# Substitutions in a nanobody directed at ClpS

The target was the Clp protease protein ClpS from Bacteroidota.

Target sequence, possibly a single domain: MLYASSTDTDVLLEEDVDVSTGKPADLVVYNDDHNTFEWVMKTFEEILGHTSVQSEQLALMIHLNGKATVKSAAMAELRPKREALVDRGLSAVIEGR

Starting nanobody, numbered sequentially along the chain: EVQLVESGGGVVQPGGSLRLSCAASGFTIRYADMYWYRQAAGIERELIARIKFLGFTSYVDSVKGRFTISRDNSENTMYLQMNSLRAEDTGLYYCAKPDPSSPGGRELIWGQGTLVTVSS

Computed backbone of the complex, before any changes:
């Protein structure tokens, strides 16, 4: 904020830049060899709402290429999804465009 | 429900061959890592062969060159071809796979086993 903001009402937390309207970012998952292919597919279906075909393609890209962008959206949408992926044991990172 | 059913065990002389099958149901074998374990009397189960979802295989040293793991995705079945069998290969043979409901696939789902006896 940070707050370019109004200079005459400093007391309020200036929220940081409104990330819900910010530039799209990429949610990227890296291969880590600890998770089975089936677990990765199931995780993408459950957390990201992907179809079985999308989940297979993404899991395969991660395995063969080391990483894949599994979703692109505004930061506010990606943050809880990244946290859920990490809770499932995946190596998930949000990367700017 | 995920089920694994082994078959093909039997009695064979040293130097002989057997082919074990693991018929899978409740999941698509194409996407699974699949394992063969064996258990000799009085010993814990040991992993002897693995096939990964892309078909890469690995084996413990005691069976390398003699055993071949494979699968047929159209039959949803995994195989273990065992050649040059030795008395120490006697035991109960299990197929197994990671449980997709277990975090990271760390727990295993097991078949009931098929007995292989190598004796003269």

All structures, and every verdict on whether a substitution strengthened, weakened or maintained binding, were computed rather than measured.

## Y31N and F53N

The first step replaced two aromatic binder residues with asparagine. Y31 in CDR1 had rested against the target's F37, M41 and E56, hydrogen bonding to E56, while F53 in CDR2 had touched the target's F37 and H63. The variant underperformed the starting sequence in silico, so the latter remained the working design.

No reliable binding arrangement was predicted. Small polar amides probably could not cover the nonpolar surface around target F37, although the two substitutions could not be judged separately.

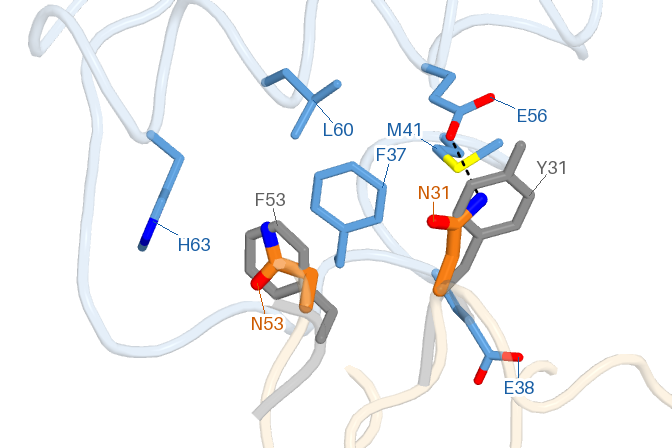
Y31N and F53N beside target F37, E38, M41, E56, L60 and H63, with old side chains gray, new ones orange and target residues blue. In every panel, a dashed line is a polar contact in that particular model; the text follows the consensus of the predictions, so the two can differ.

## P100L

Binder P100 in CDR3, whose backbone hydrogen bonded to target K42, became leucine. This variant outperformed the working design in silico and took its place.

Leucine kept the backbone bond and lay against the target's E38, W39 and K42. Elsewhere, binder F53 shifted from target H63 to L60, binder P98 left target T36, and binder S101 lost its hydrogen bond to K42. Covering the tryptophan and the aliphatic stems of its charged neighbors apparently outweighed those losses.

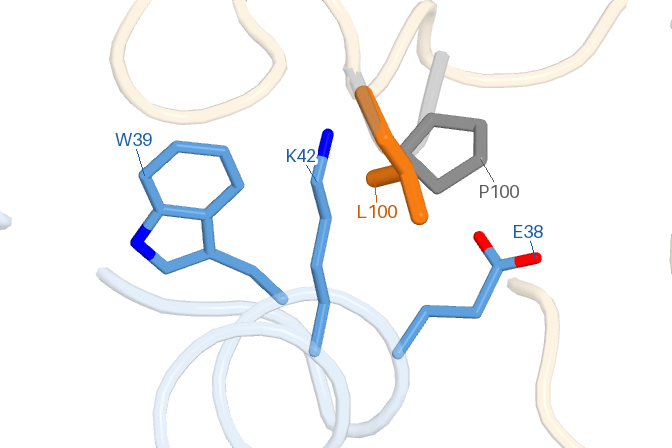
P100L with target E38, W39 and K42.

## Y31R and L100P

Arginine replaced binder Y31, which had contacted target F37, M41 and E56, and proline returned in place of L100, which had contacted target E38, W39 and K42. In silico, the pair underperformed and was discarded.

R31 formed salt bridges with target E45 and E56 and still touched M41, but left F37. P100 kept only its backbone bond to K42, and the CDR2 contacts rearranged. Losing the leucine might alone have explained the result; the new salt bridges evidently did not compensate.

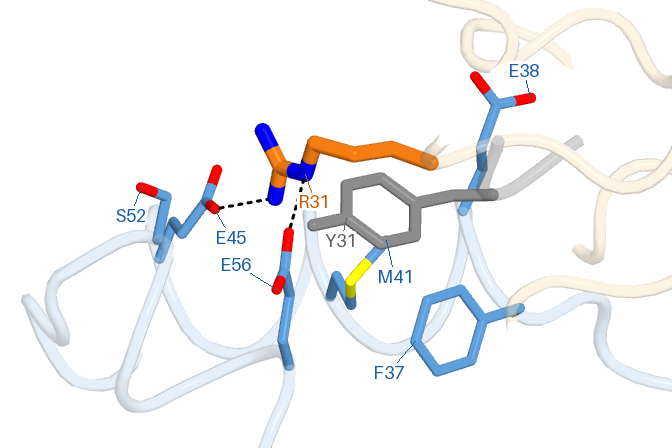
Y31R among target F37, E38, M41, E45, S52 and E56.

## A32T and L54V

This step put threonine at binder A32, which had grazed target E38, and valine at binder L54, which had leaned on target H63. The variant underperformed by a wide margin in silico, and neither substitution was kept.

It could not be placed on ClpS with confidence. Both new side chains branch next to the backbone, which may have crowded CDR1 or reshaped CDR2, but their separate effects were unknown.

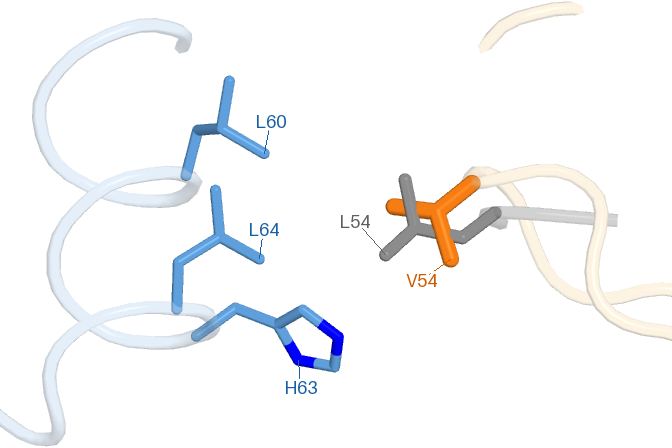
L54V near target L60, H63 and L64.

## S101Y

Tyrosine was introduced at binder S101, a CDR3 residue in marginal contact with target K42. The working design outperformed this variant in silico and was retained.

Y101 reached target W39 and hydrogen bonded to target E46, but the backbone bond from binder L100 to K42 disappeared. Accommodating the ring may have pulled the loop out of a more favorable position, so that the added contacts came at a net cost.

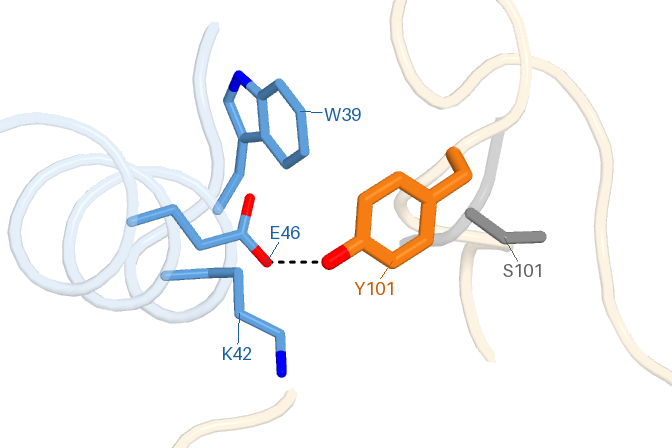
S101Y with target W39, K42 and E46.

## F53Y

Binder F53, then lying against target F37 and L60, gained a hydroxyl by becoming tyrosine. The two designs performed about equally in silico, and phenylalanine stayed.

Y53 held on to F37 but not L60. Binder Y31 gained a bond between its backbone and that of target E38, and binder D33 settled against target T36. The preserved contact with F37 was plausibly what mattered most.

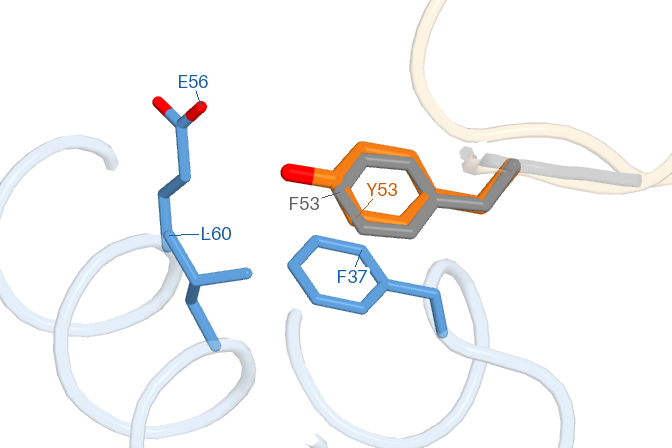
F53Y beside target F37, E56 and L60.

## L100Y

At binder position 100, tyrosine replaced the leucine that had covered target E38, W39 and K42 and bonded to K42 through its backbone. The result underperformed severely in silico and was set aside.

No convincing complex emerged. The site seemed to suit a compact aliphatic group, and a long, rigid ring with a polar tip may not have fitted among the three target side chains.

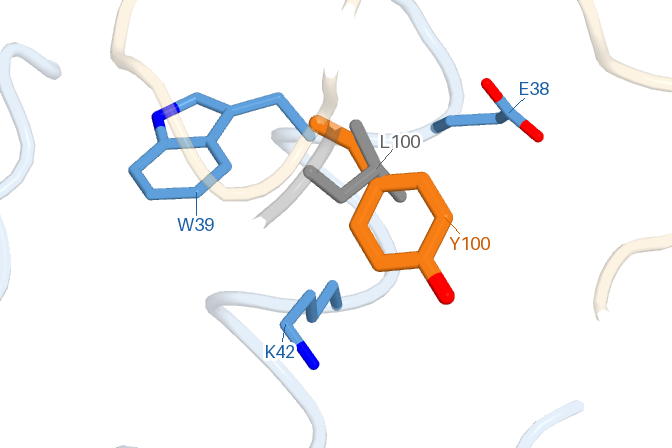
L100Y against target E38, W39 and K42.

## D33L

Binder D33 in CDR1 had only brushed target T36 before it was changed to leucine. In silico the substitution underperformed, leaving aspartate in place.

The modelled placement became uncertain, which so light a contact did not explain. Aspartate may have supported the conformation of the binder's own loops.

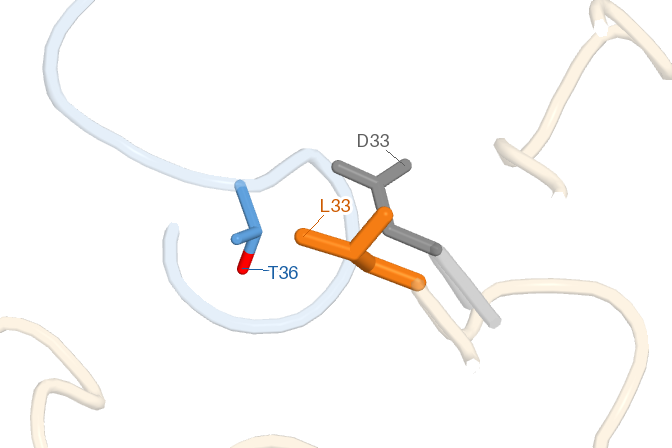
D33L next to target T36.

## F53D

Aspartate took the place of binder F53, whose ring had met target F37 and L60. This variant greatly underperformed the working design in silico and was dropped.

The prediction gave no dependable interface. A short carboxylate is costly to remove from water and offers little to phenylalanine or leucine, so the substitution probably put a charge where nonpolar contact was needed.

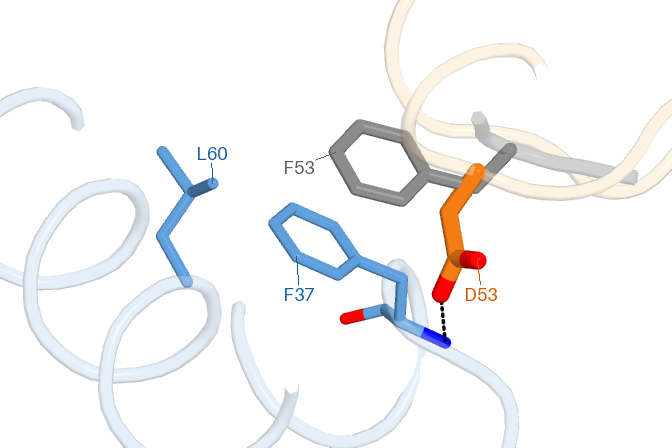
F53D with target F37 and L60.

## A32N

Binder A32, at the edge of contact with target E38, was enlarged to asparagine. The working design outperformed the variant by a large margin in silico, and alanine was kept.

As with the earlier variant containing A32T, no trustworthy arrangement was found. Here the substitution stood alone, which suggested more directly that position 32 had little tolerance for a larger, polar side chain.

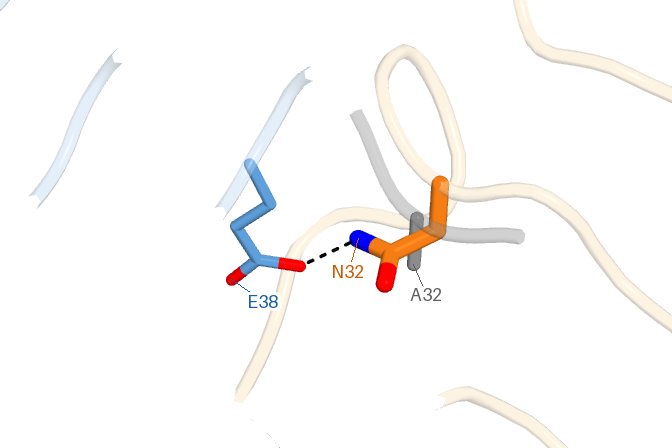
A32N beside target E38.

## F27Y

In CDR1, tyrosine replaced binder F27, which had made only glancing contact with target E38. The substitution underperformed in silico and was not carried forward.

Y27 both pressed against E38 and hydrogen bonded to it, so the contacts did not account for the decline. One possibility was that the new bond merely replaced interactions the glutamate had made with water.

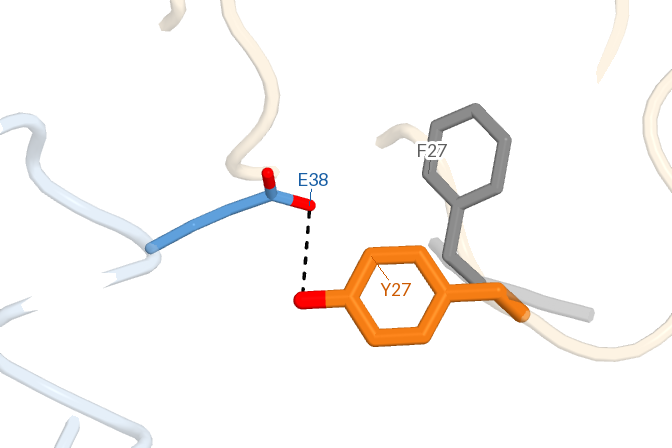
F27Y near target E38.

## G104Y

Binder G104 in CDR3, which had scarcely reached target W39, became tyrosine. The variant outperformed in silico, and the working design now carried both P100L and G104Y.

The ring lay against target R88 and G89, where a helix gave way to a loop, and binder D33 gained contact with target T36. The benefit probably came from extending the interface to a fresh patch without sacrificing established contacts. Tyrosine's flat face is well suited to lying along arginine and the exposed backbone of glycine.

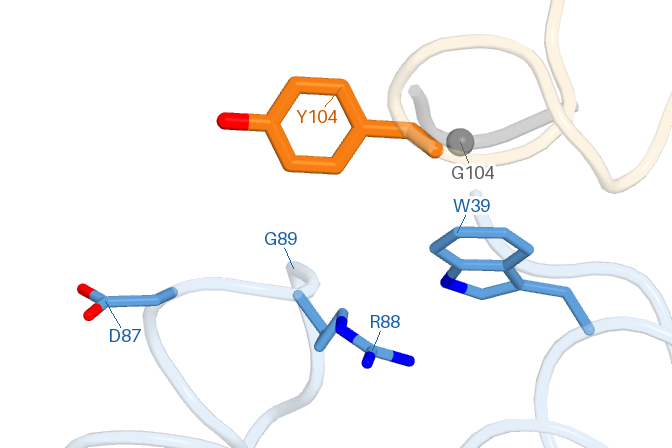
G104Y with target W39, D87, R88 and G89.

## K97R

This step exchanged binder K97, the CDR3 salt-bridge partner of target E38, for arginine. It underperformed in silico, so lysine remained.

R97 made the same salt bridge, leaving no clear explanation in the contacts. Its broader guanidinium group may have fitted less comfortably at the base of the loop.

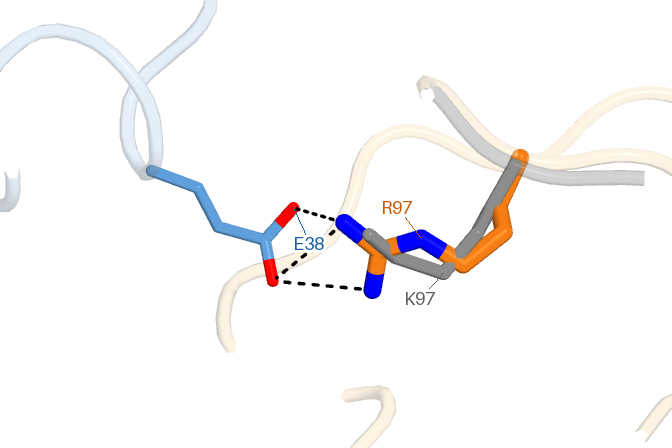
K97R opposite target E38.

## L100D

Aspartate was substituted for binder L100, which had sat against target E38, W39 and K42. In silico, the variant underperformed heavily and was rejected.

Its position on the target could not be established. Although K42 offered a positive partner, aspartate probably suffered repulsion from E38 while removing the nonpolar cover from W39. Together with L100Y, this suggested that both shape and hydrophobicity counted here.

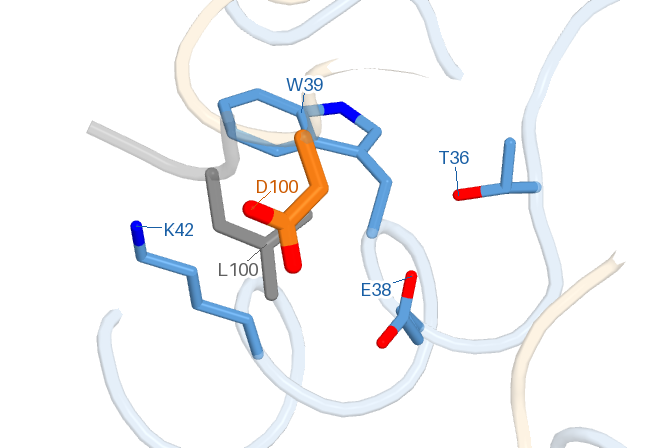
L100D among target T36, E38, W39 and K42.

## F53I

Isoleucine replaced binder F53, a neighbor of target F37 and L60. The variant roughly matched the working design in silico and was not adopted.

I53 touched F37 and reached target H63 instead of L60. Since phenylalanine, tyrosine and isoleucine were all tolerated and aspartate was not, the position appeared to need nonpolar bulk against F37, whether aromatic or aliphatic.

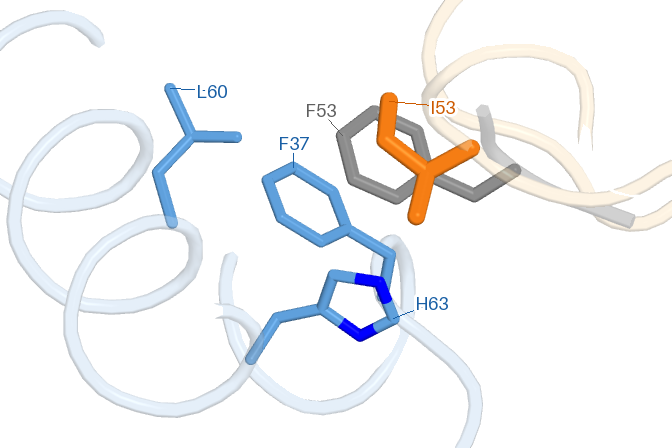
F53I beside target F37, L60 and H63.

## Y31F

Changing binder Y31 to phenylalanine removed the hydroxyl from a residue that had touched target F37, M41 and E56 and hydrogen bonded to E56. Performance in silico was essentially unchanged, and the working design kept tyrosine.

F31 lost the hydrogen bond but contacted the same residues, while binder R30 formed a salt bridge with E56. Either the hydroxyl had contributed little or the new charge pair offset its loss.

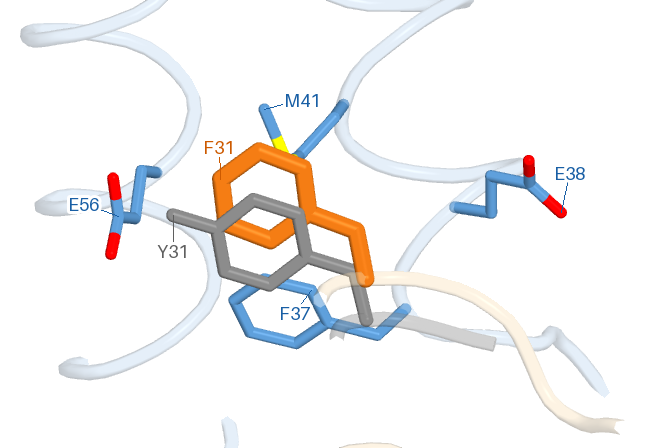
Y31F with target F37, E38, M41 and E56.

## S102T

Binder S102, which had skimmed target W39, acquired a methyl group as threonine. The working design outperformed this variant in silico, so serine was retained.

T102 touched W39 just as lightly, and the interface offered no evident cause. Branching near the backbone may have restricted the shape of CDR3.

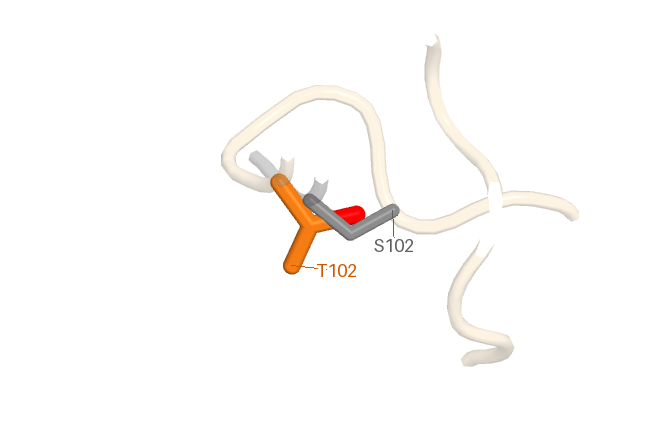
S102T, with no target residue near enough to be drawn.

## Y31L and F56I

Leucine replaced binder Y31, the partner of target F37, M41 and E56, and isoleucine replaced binder F56, a CDR2 residue without persistent target contact. Together they outperformed the working design in silico, and both were carried forward.

L31 kept tyrosine's neighbors without its hydrogen bond. Binder R30 formed a salt bridge with target E56, binder D33 lost its contact with target T36, and I56 made no lasting contact. Leucine may have fitted the nonpolar patch better, or I56 may have acted indirectly; the step did not separate them. The salt bridge seemed insufficient as an explanation, having also appeared with Y31F without a gain.

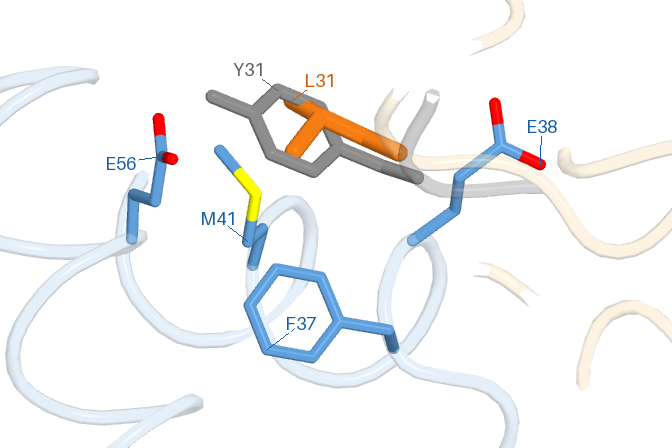
Y31L near target F37, E38, M41 and E56.

## R30G

Binder R30 in CDR1, which had paired with target E56, was reduced to glycine. The variant underperformed in silico, and arginine stayed.

G30 had no consistent contact with ClpS. Loss of the salt bridge was the simplest interpretation, although glycine could also have loosened the loop.

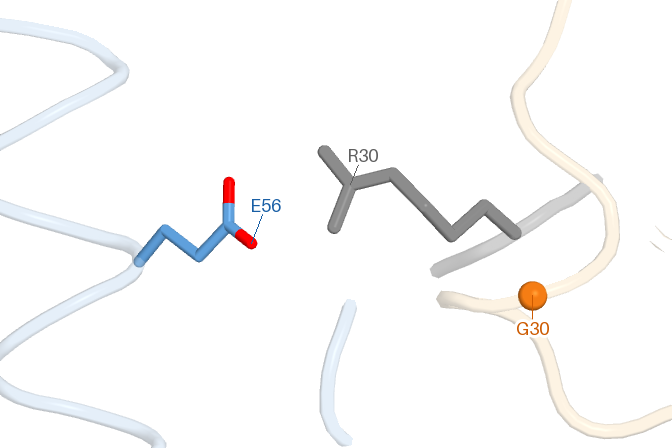
R30G beside target E56.

## The design with Y31L, F56I, P100L and G104Y

The best design overall carried these four substitutions. It far outperformed the starting nanobody in silico, and its interface was predicted with moderate confidence.

Final sequence: EVQLVESGGGVVQPGGSLRLSCAASGFTIRLADMYWYRQAAGIERELIARIKFLGITSYVDSVKGRFTISRDNSENTMYLQMNSLRAEDTGLYYCAKPDLSSPYGRELIWGQGTLVTVSS

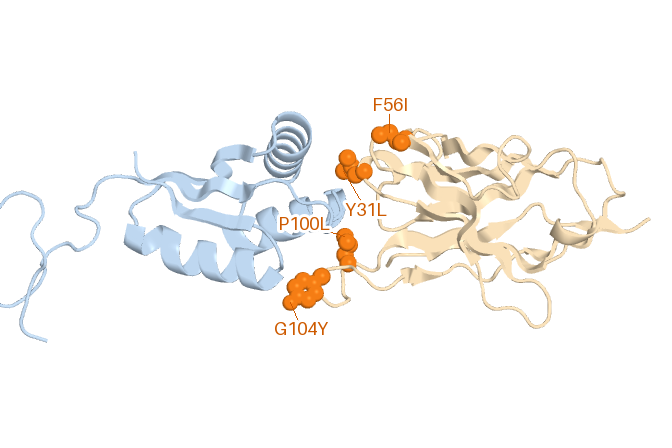
The whole final complex, with the target pale blue, the binder pale orange and side chains that differ from the start as orange spheres.

The predictions favored a binder that covered two helical patches of ClpS with nonpolar side chains. On the first, binder L31 met target F37, M41 and E56, while binder F53 met target F37 and H63; tyrosine or isoleucine served about as well at position 53. On the second, binder position 100 lay against target E38, W39 and K42, where leucine was preferred to proline and strongly preferred to tyrosine or aspartate. A tyrosine at binder position 104 extended the interface to target R88 and G89. Positive binder residues complemented the acidic ones nearby, with R30 facing target E56 and K97, better as lysine than arginine, facing target E38.

The predictions argued against aspartate at binder positions 53 and 100 and against larger polar residues in place of binder A32, which sat against target E38 in the final complex. They also favored keeping the binder's F27, D33, S101 and S102 over the replacements tried. Light contact did not reliably signal room for a substitution, and an extra hydrogen bond or salt bridge did not by itself ensure stronger predicted binding.